The surface this antibody covered on PCu(A)C, a copper chaperone from Rheinheimera, consisted of strands bearing methionines and histidines, bordered by loops with several charged side chains. The binder was an Fv, made of a heavy-chain and a light-chain variable domain.

Target sequence: MRRFIFITAFVASFQSMATDIEIINATVRQPLPERTVSAGYFSIINTSSQAANLVAASSPWFEKVELHQHSYVDGMMRMEHVDGIVVAPNQTVHLQPGGLHLMLFTPKQPLQLDQRVPIELVFENGQKISVAAVVTKIPKQ

Starting design: VH: QVQLQQWGAGLLKPSETLSLTCAVYGGPFKYYVWSWIRQPPGKGLEWIGEIYLKKSINYNPSLKSRVTMSVDTSKNQFSLKVSSVTAADTAVYFCARKIFDMDMIDVWGKGTTVTVSS VL: QSVLTQPPSASGTPGQRVSISCSGSSSNIGGGGVWWYQQLPGTAPKLLIFSNDKRPSGVPDRFSGSKSGTSASLAISGLRSEDEADYYCAAIDIDLDVYVFGTGTKVTVL

Backbone model:
Amino acid sequence: MRRFIFITAFVASFQSMATDIEIINATVRQPLPERTVSAGYFSIINTSSQAANLVAASSPWFEKVELHQHSYVDGMMRMEHVDGIVVAPNQTVHLQPGGLHLMLFTPKQPLQLDQRVPIELVFENGQKISVAAVVTKIPKQ
Amino acid sequence: QVQLQQWGAGLLKPSETLSLTCAVYGGPFKYYVWSWIRQPPGKGLEWIGEIYLKKSINYNPSLKSRVTMSVDTSKNQFSLKVSSVTAADTAVYFCARKIFDMDMIDVWGKGTTVTVSS
Amino acid sequence: QSVLTQPPSASGTPGQRVSISCSGSSSNIGGGGVWWYQQLPGTAPKLLIFSNDKRPSGVPDRFSGSKSGTSASLAISGLRSEDEADYYCAAIDIDLDVYVFGTGTKVTVL
């Protein structure tokens, strides 16, 4: 039965393009009046067998979004741009205050509490994930 | 290690303009909030304001009408001006670095004593 | 104007525990986090506690912070002579968008 061989090849090629990435708890700190910068946070859950690499982020409500991290150098916190955020297979990476985060520059409109900011996340493999980040006040500790 | 070095005129007459400059060494200038805090003799700390890059972001409302901050990114410097000074502006003035998303002032200059004569 | 109220002084003998209160409002301490700064005589302030209870690298664990409602506390256990300093709490007033320092507490080691 020669017909069954072609079905197997089609299924194999389709599955090689997908990763299981989920984004949860997305928030944006309210950019207070007269401020031109804010921070964004979320968790990246990778349930696939392949590493994922977040390489870019954007929002139509901001002029620019960058990936950033904090690190400690000789007991002092250093803040820097990063080219990517790698999420190992079956791991979760948290973007949170004092760690990995988004920097969101120049809001194009005023932002209200509980409003949902559209953010597009771009992974190295070309996958794009859209999230709605809730506008919050300063994170409670 | 990041260090802040500050300078400016320490003795002023009433109505003059206070002008202070702070230089950042041993670390990047970009992506930090640059702040000024003052302390009158024998009194507590008063936050004056903060600036991000080339724009003033926020001033203490009680001082806003008299305060201007600026940055010079080519020199890794930021500056404070306080116009129309009086004896009430006599204080030690500190420049400082603030981490935006942690809201902590983690690096302080050594202070500049400013005296406004009566 | 946003205000964070601290006792003007506190004292203890070496080895004792000293606590410093910081009283604010729903718009400052109640709305966000609390920071603590130590100022040794004749020096610039130094960050001691951030985000209510976290210590920067190099700050001993005998310094601890806490927050409840609109109030916060700094505790110094095992008091030492080098702890004699002024201590300031700080918070952000989220309605006024200002960074606020407390009134300050002078700690004396007897």

All structures and outcomes described here were computed predictions, unverified by experiment. Residues were numbered sequentially along each chain, without an antibody numbering scheme. Each step made one mutation in the template, meaning the best design so far, and was judged against it.

The first step changed light-chain isoleucine 94 to glutamate, and predicted binding moved neither up nor down. In the third light-chain loop, Ile94 had rested against the target's Lys137 and Ile138, and glutamate did the same. It formed no salt bridge with the lysine, so the added charge apparently bought nothing. The starting design remained the template.

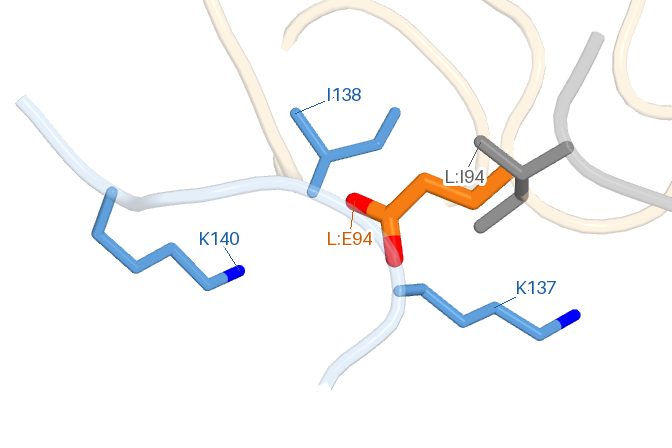
Light-chain isoleucine 94 to glutamate beside target Lys137, Ile138 and Lys140, with the old side chain in gray, the new one in orange and target residues in blue. Here and below, any dashes link polar atoms that lie close in one sampled model; some don't hold up in repeat predictions, and the text doesn't count them.

For the variant taking heavy-chain arginine 97 to tyrosine, modelled binding deteriorated sharply. From the base of the third heavy-chain loop, Arg97 had hydrogen-bonded to the backbone of target Met77, whereas tyrosine only grazed target Met76. Some packing was gained elsewhere, but heavy-chain Tyr31, Tyr32 and Phe100 lost their hydrogen bonds to the target. The rigid ring probably could not reproduce arginine's reach and unsettled the neighbouring loops. Arginine stayed.

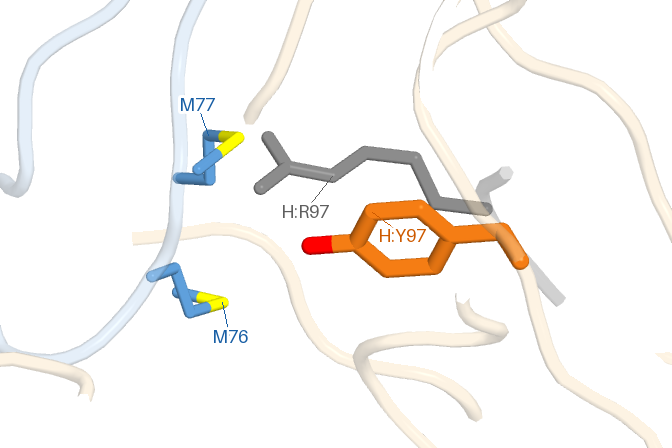
Heavy-chain arginine 97 to tyrosine, with target Met76 and Met77.

According to the model, changing heavy-chain phenylalanine 100 to serine likely diminished binding greatly. This third-loop residue kept its backbone hydrogen bond to target Arg29, but the ring's packing against target Val37 and Ser38 disappeared, as did that of heavy-chain Asp101 against target His70. A small polar side chain presumably left this patch uncovered, and the mutation was dropped.

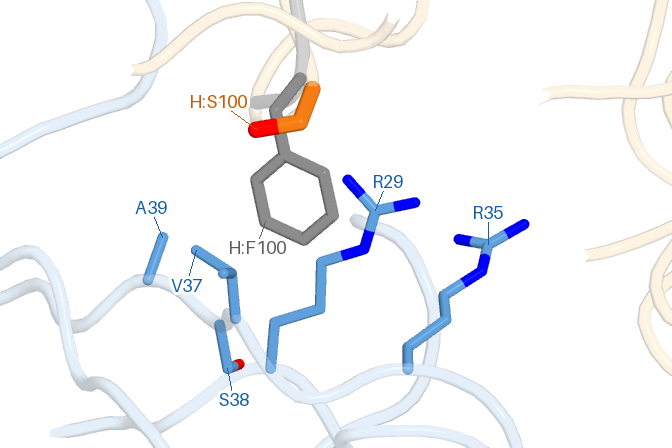
Heavy-chain phenylalanine 100 to serine, with target Arg29, Arg35, Val37, Ser38 and Ala39.

After the mutation of heavy-chain aspartate 101 to threonine, predicted binding moved upward. Aspartate had both leaned on and hydrogen-bonded to target His70, and threonine kept just the bond. Elsewhere, heavy-chain Ile99 met target Met79, and light-chain Ser51 gained a hydrogen bond to target Gln141. A neutral hydroxyl may have been cheaper to bury than a carboxylate, which holds water tightly. Thr101 entered the template.

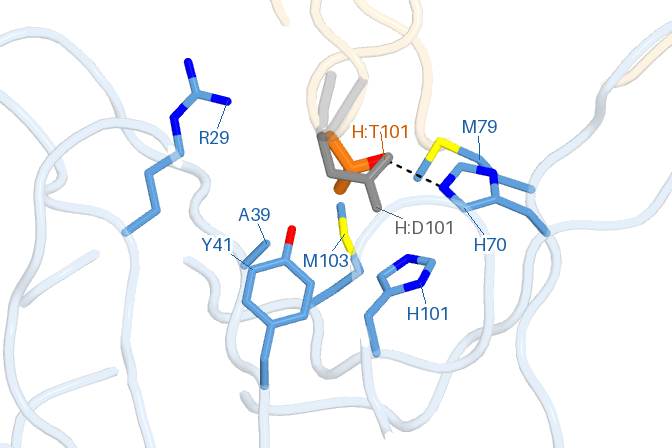
Heavy-chain aspartate 101 to threonine, among target Tyr41, His70, Met79, His101 and Met103.

With heavy-chain tyrosine 32 changed to valine, computed binding persisted about unchanged. This first-loop position lost its hydrogen bond to the backbone of target Met79 but still touched that residue. Heavy-chain Tyr31 lost contacts with target Glu66 and Phe105, while the gains included a salt bridge from heavy-chain Lys64 to target Glu34. These shifts may have cancelled out, and the template kept tyrosine.

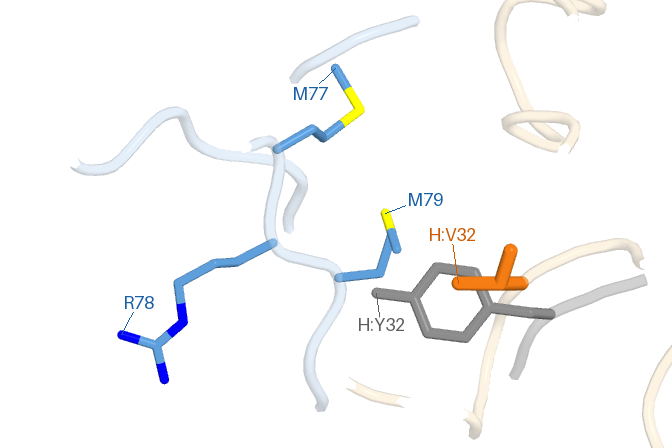
Heavy-chain tyrosine 32 to valine, with target Met77, Arg78 and Met79.

The next step tried light-chain isoleucine 94 to glutamate again, now alongside heavy-chain Thr101, and the model indicated no real effect on binding. Either side chain lay against target Lys137 and Ile138, suggesting a tolerant site where a charged tip could remain in water. Isoleucine was retained.

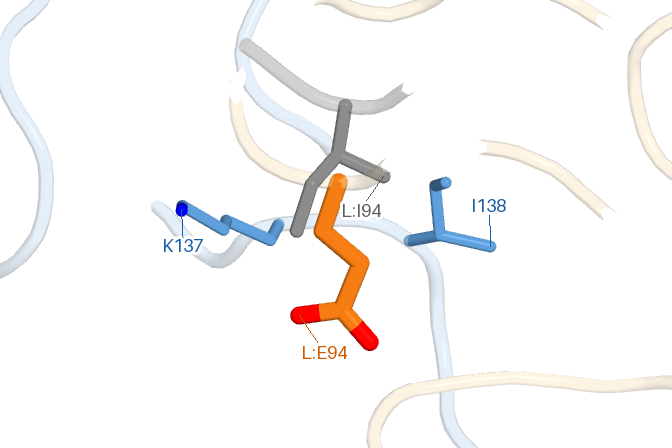
Light-chain isoleucine 94 to glutamate, with target Lys137 and Ile138.

Changing heavy-chain valine 107 to leucine moved predicted binding in neither direction. At the end of the third loop, both residues contacted target Met76, although with leucine, heavy-chain Val2 no longer did. The larger hydrophobic side chain seemed merely to redistribute the packing around that methionine, and it was not adopted.

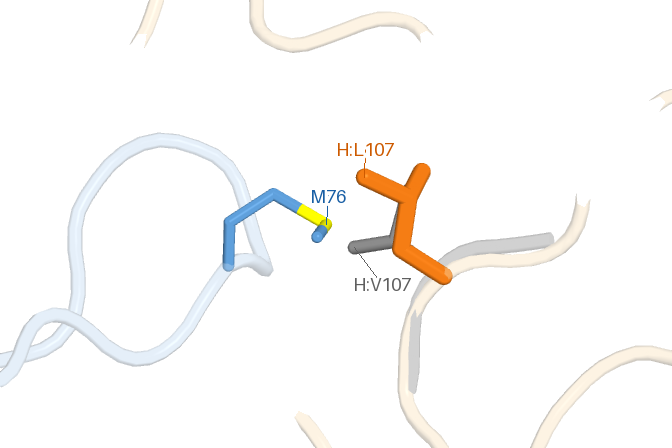
Heavy-chain valine 107 to leucine, next to target Met76.

For the variant taking light-chain aspartate 97 to phenylalanine, binding was expected to stay much the same. This third-loop position remained against target Leu32 but gave up its salt bridge to target Arg35. Heavy-chain Gln1 gained contact with target Met76, and heavy-chain Ser56 lost a hydrogen bond to the backbone of target Glu34. The salt bridge was perhaps worth little, as is common for exposed ion pairs. Aspartate stayed.

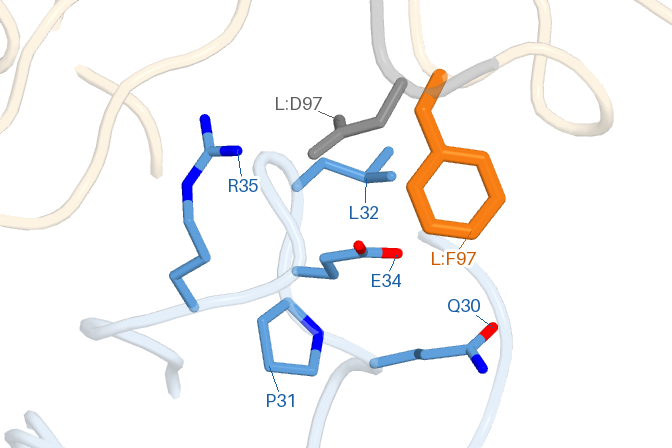
Light-chain aspartate 97 to phenylalanine, with target Gln30, Pro31, Leu32, Glu34 and Arg35.

By the model's account, mutating heavy-chain lysine 55 to aspartate likely enhanced binding. In the second heavy-chain loop, lysine had made no lasting contact, and aspartate only brushed target Glu34 and Thr36. Such light contact did not explain the gain, though replacing a positive charge near target Arg35 may have helped. Asp55 was carried forward.

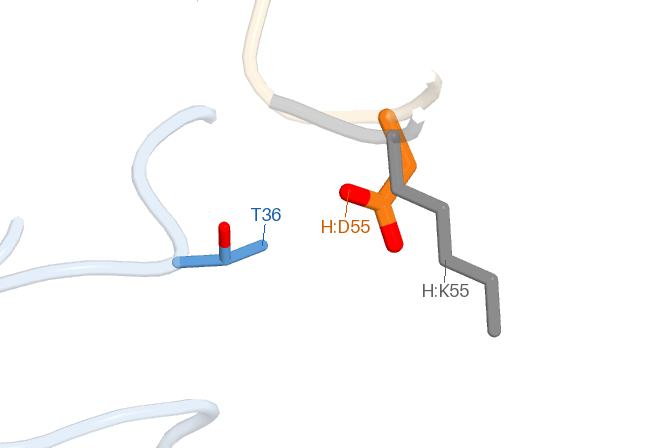
Heavy-chain lysine 55 to aspartate, near target Thr36.

After heavy-chain tyrosine 31 was changed to methionine, predicted binding moved steeply downward. This first-loop tyrosine had hydrogen-bonded to target Glu66 while nestling against Glu66, His68 and Phe105. Methionine touched target His68 and Met79 but lost the other contacts. A flexible, nonpolar chain apparently could not replace a flat ring tipped with a hydroxyl, so the template kept Tyr31.

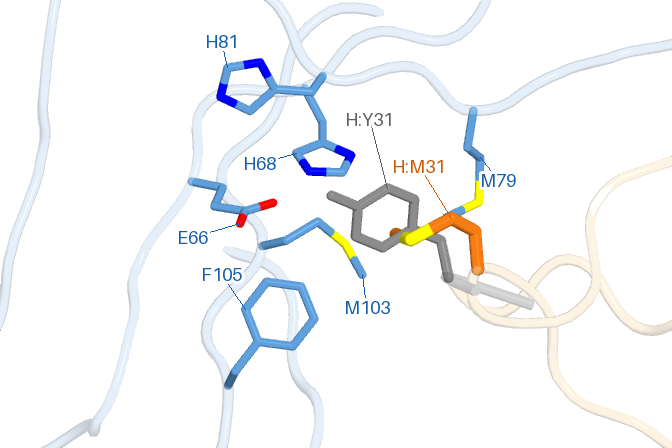
Heavy-chain tyrosine 31 to methionine, among target Glu66, His68, Met79, His81, Met103 and Phe105.

With light-chain glycine 31 mutated to asparagine, modelled binding deteriorated. Glycine, in the first light-chain loop, had just reached target Ile138, and asparagine found no stable partner. Heavy-chain Phe100 gained contact with target Ala39, but heavy-chain Tyr31 stopped packing against target Glu66, and light-chain Asp97 lost its bridge to target Arg35. That bridge had seemed dispensable earlier, so the cause was unclear; the loop may have needed glycine's backbone freedom. The mutation was set aside.

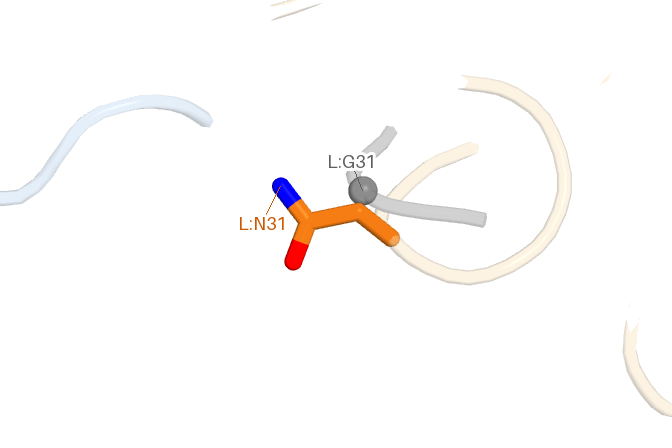
Light-chain glycine 31 to asparagine, with no target residue close enough to be drawn.

The model suggested that changing light-chain glycine 32 to tyrosine likely diminished binding. Glycine had no persistent contact, whereas tyrosine settled against target Ile138, and heavy-chain Tyr31 again lost its packing with target Glu66. The new contact perhaps failed to repay the cost of fitting a bulky ring into a glycine-rich loop. The template was unchanged.

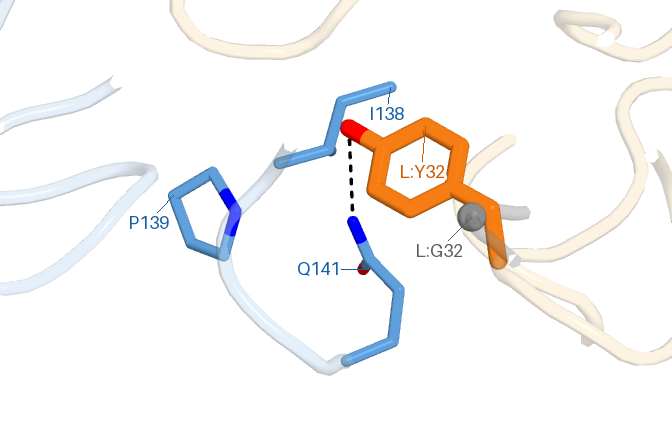
Light-chain glycine 32 to tyrosine, with target Ile138, Pro139 and Gln141.

Following the mutation of heavy-chain serine 56 to lysine, computed binding moved upward. Serine had touched target Arg35 and Thr36 and bonded to the latter's backbone; lysine instead lay along target Glu34 and formed a salt bridge with it. In the same second loop, heavy-chain Asp55 took over the backbone bond and joined Tyr52 against target Arg35. That arginine lost its bridge to light-chain Asp97 but also no longer sat close to the like charge of heavy-chain Lys98. Better charge matching probably accounted for the gain. Packing between heavy-chain Tyr31 and target Glu66 vanished here too, making it a weak explanation for the glycine results. Lys56 joined the template.

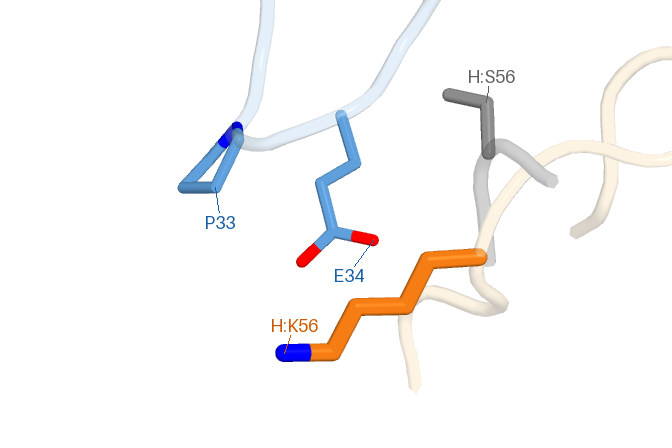
Heavy-chain serine 56 to lysine beside target Pro33 and Glu34, with the old binder laid onto the new pose.

For the variant taking heavy-chain aspartate 55 to serine, predicted binding deteriorated severely. Serine still touched and hydrogen-bonded to target Thr36, but lost the bond to its backbone and the contact with target Arg35. Among other shifts, heavy-chain Tyr52 also left that arginine. Since aspartate had now outranked both lysine and serine, a negative hydrogen-bond acceptor seemed to suit this site, and Asp55 stayed.

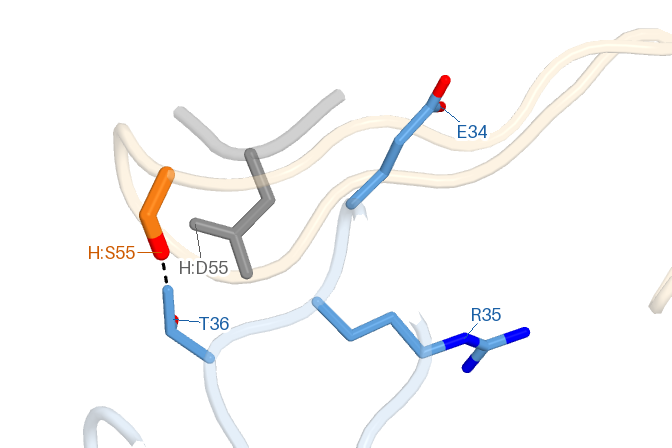
Heavy-chain aspartate 55 to serine, with target Glu34, Arg35 and Thr36.

In the model, mutating heavy-chain phenylalanine 100 to valine likely diminished binding by a wide margin. The ring had by now covered target Val37, Ser38, Ala39 and Met103, and valine preserved only the backbone bond to target Arg29. Heavy-chain Lys98 again approached target Arg35, and new contacts from heavy-chain Thr101 did not compensate. Together with the serine result, this suggested that the site needed a broad side chain, with hydrophobicity alone insufficient. Phenylalanine remained.

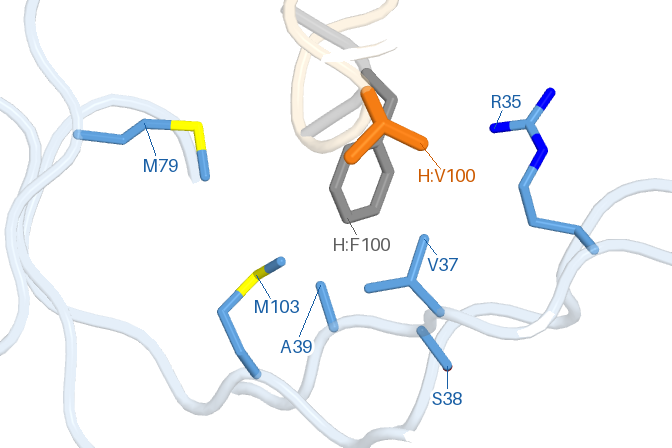
Heavy-chain phenylalanine 100 to valine, among target Arg35, Val37, Ser38, Ala39, Met79 and Met103.

The best design carried three heavy-chain mutations: aspartate 101 to threonine, lysine 55 to aspartate and serine 56 to lysine. It was predicted to bind far better than the start, with a confidently modelled interface.

Final design: VH: QVQLQQWGAGLLKPSETLSLTCAVYGGPFKYYVWSWIRQPPGKGLEWIGEIYLKDKINYNPSLKSRVTMSVDTSKNQFSLKVSSVTAADTAVYFCARKIFTMDMIDVWGKGTTVTVSS VL: QSVLTQPPSASGTPGQRVSISCSGSSSNIGGGGVWWYQQLPGTAPKLLIFSNDKRPSGVPDRFSGSKSGTSASLAISGLRSEDEADYYCAAIDIDLDVYVFGTGTKVTVL

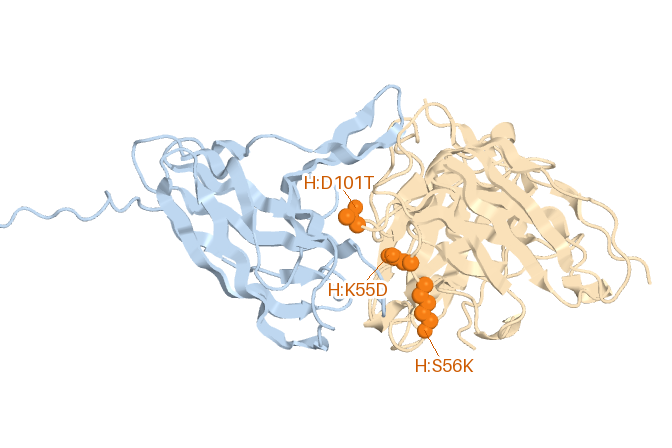
The whole final complex, with the target in pale blue, the binder in pale orange and the side chains that differ from the start as orange spheres.

Overall, the predictions favored an interface carried by the heavy chain. Against the target's strands, they called for a broad ring at heavy-chain 100 over target Val37 to Ala39, tyrosine at heavy-chain 31 beside target Glu66 and His68, and arginine at heavy-chain 97 reaching the backbone of target Met77. Neutral threonine was preferred to aspartate at heavy-chain 101, next to target His70. Against the target loop from Glu34 to Thr36, they favored complementary charges, with aspartate at heavy-chain 55 and lysine at 56. Heavy-chain 32 and 107 and light-chain 94 and 97 tolerated the replacements tried, each of which preserved local packing. The predictions argued against shrinking heavy-chain Phe100, giving up the hydrogen bonds of heavy-chain Tyr31, Asp55 or Arg97, or putting larger residues in place of light-chain Gly31 and Gly32.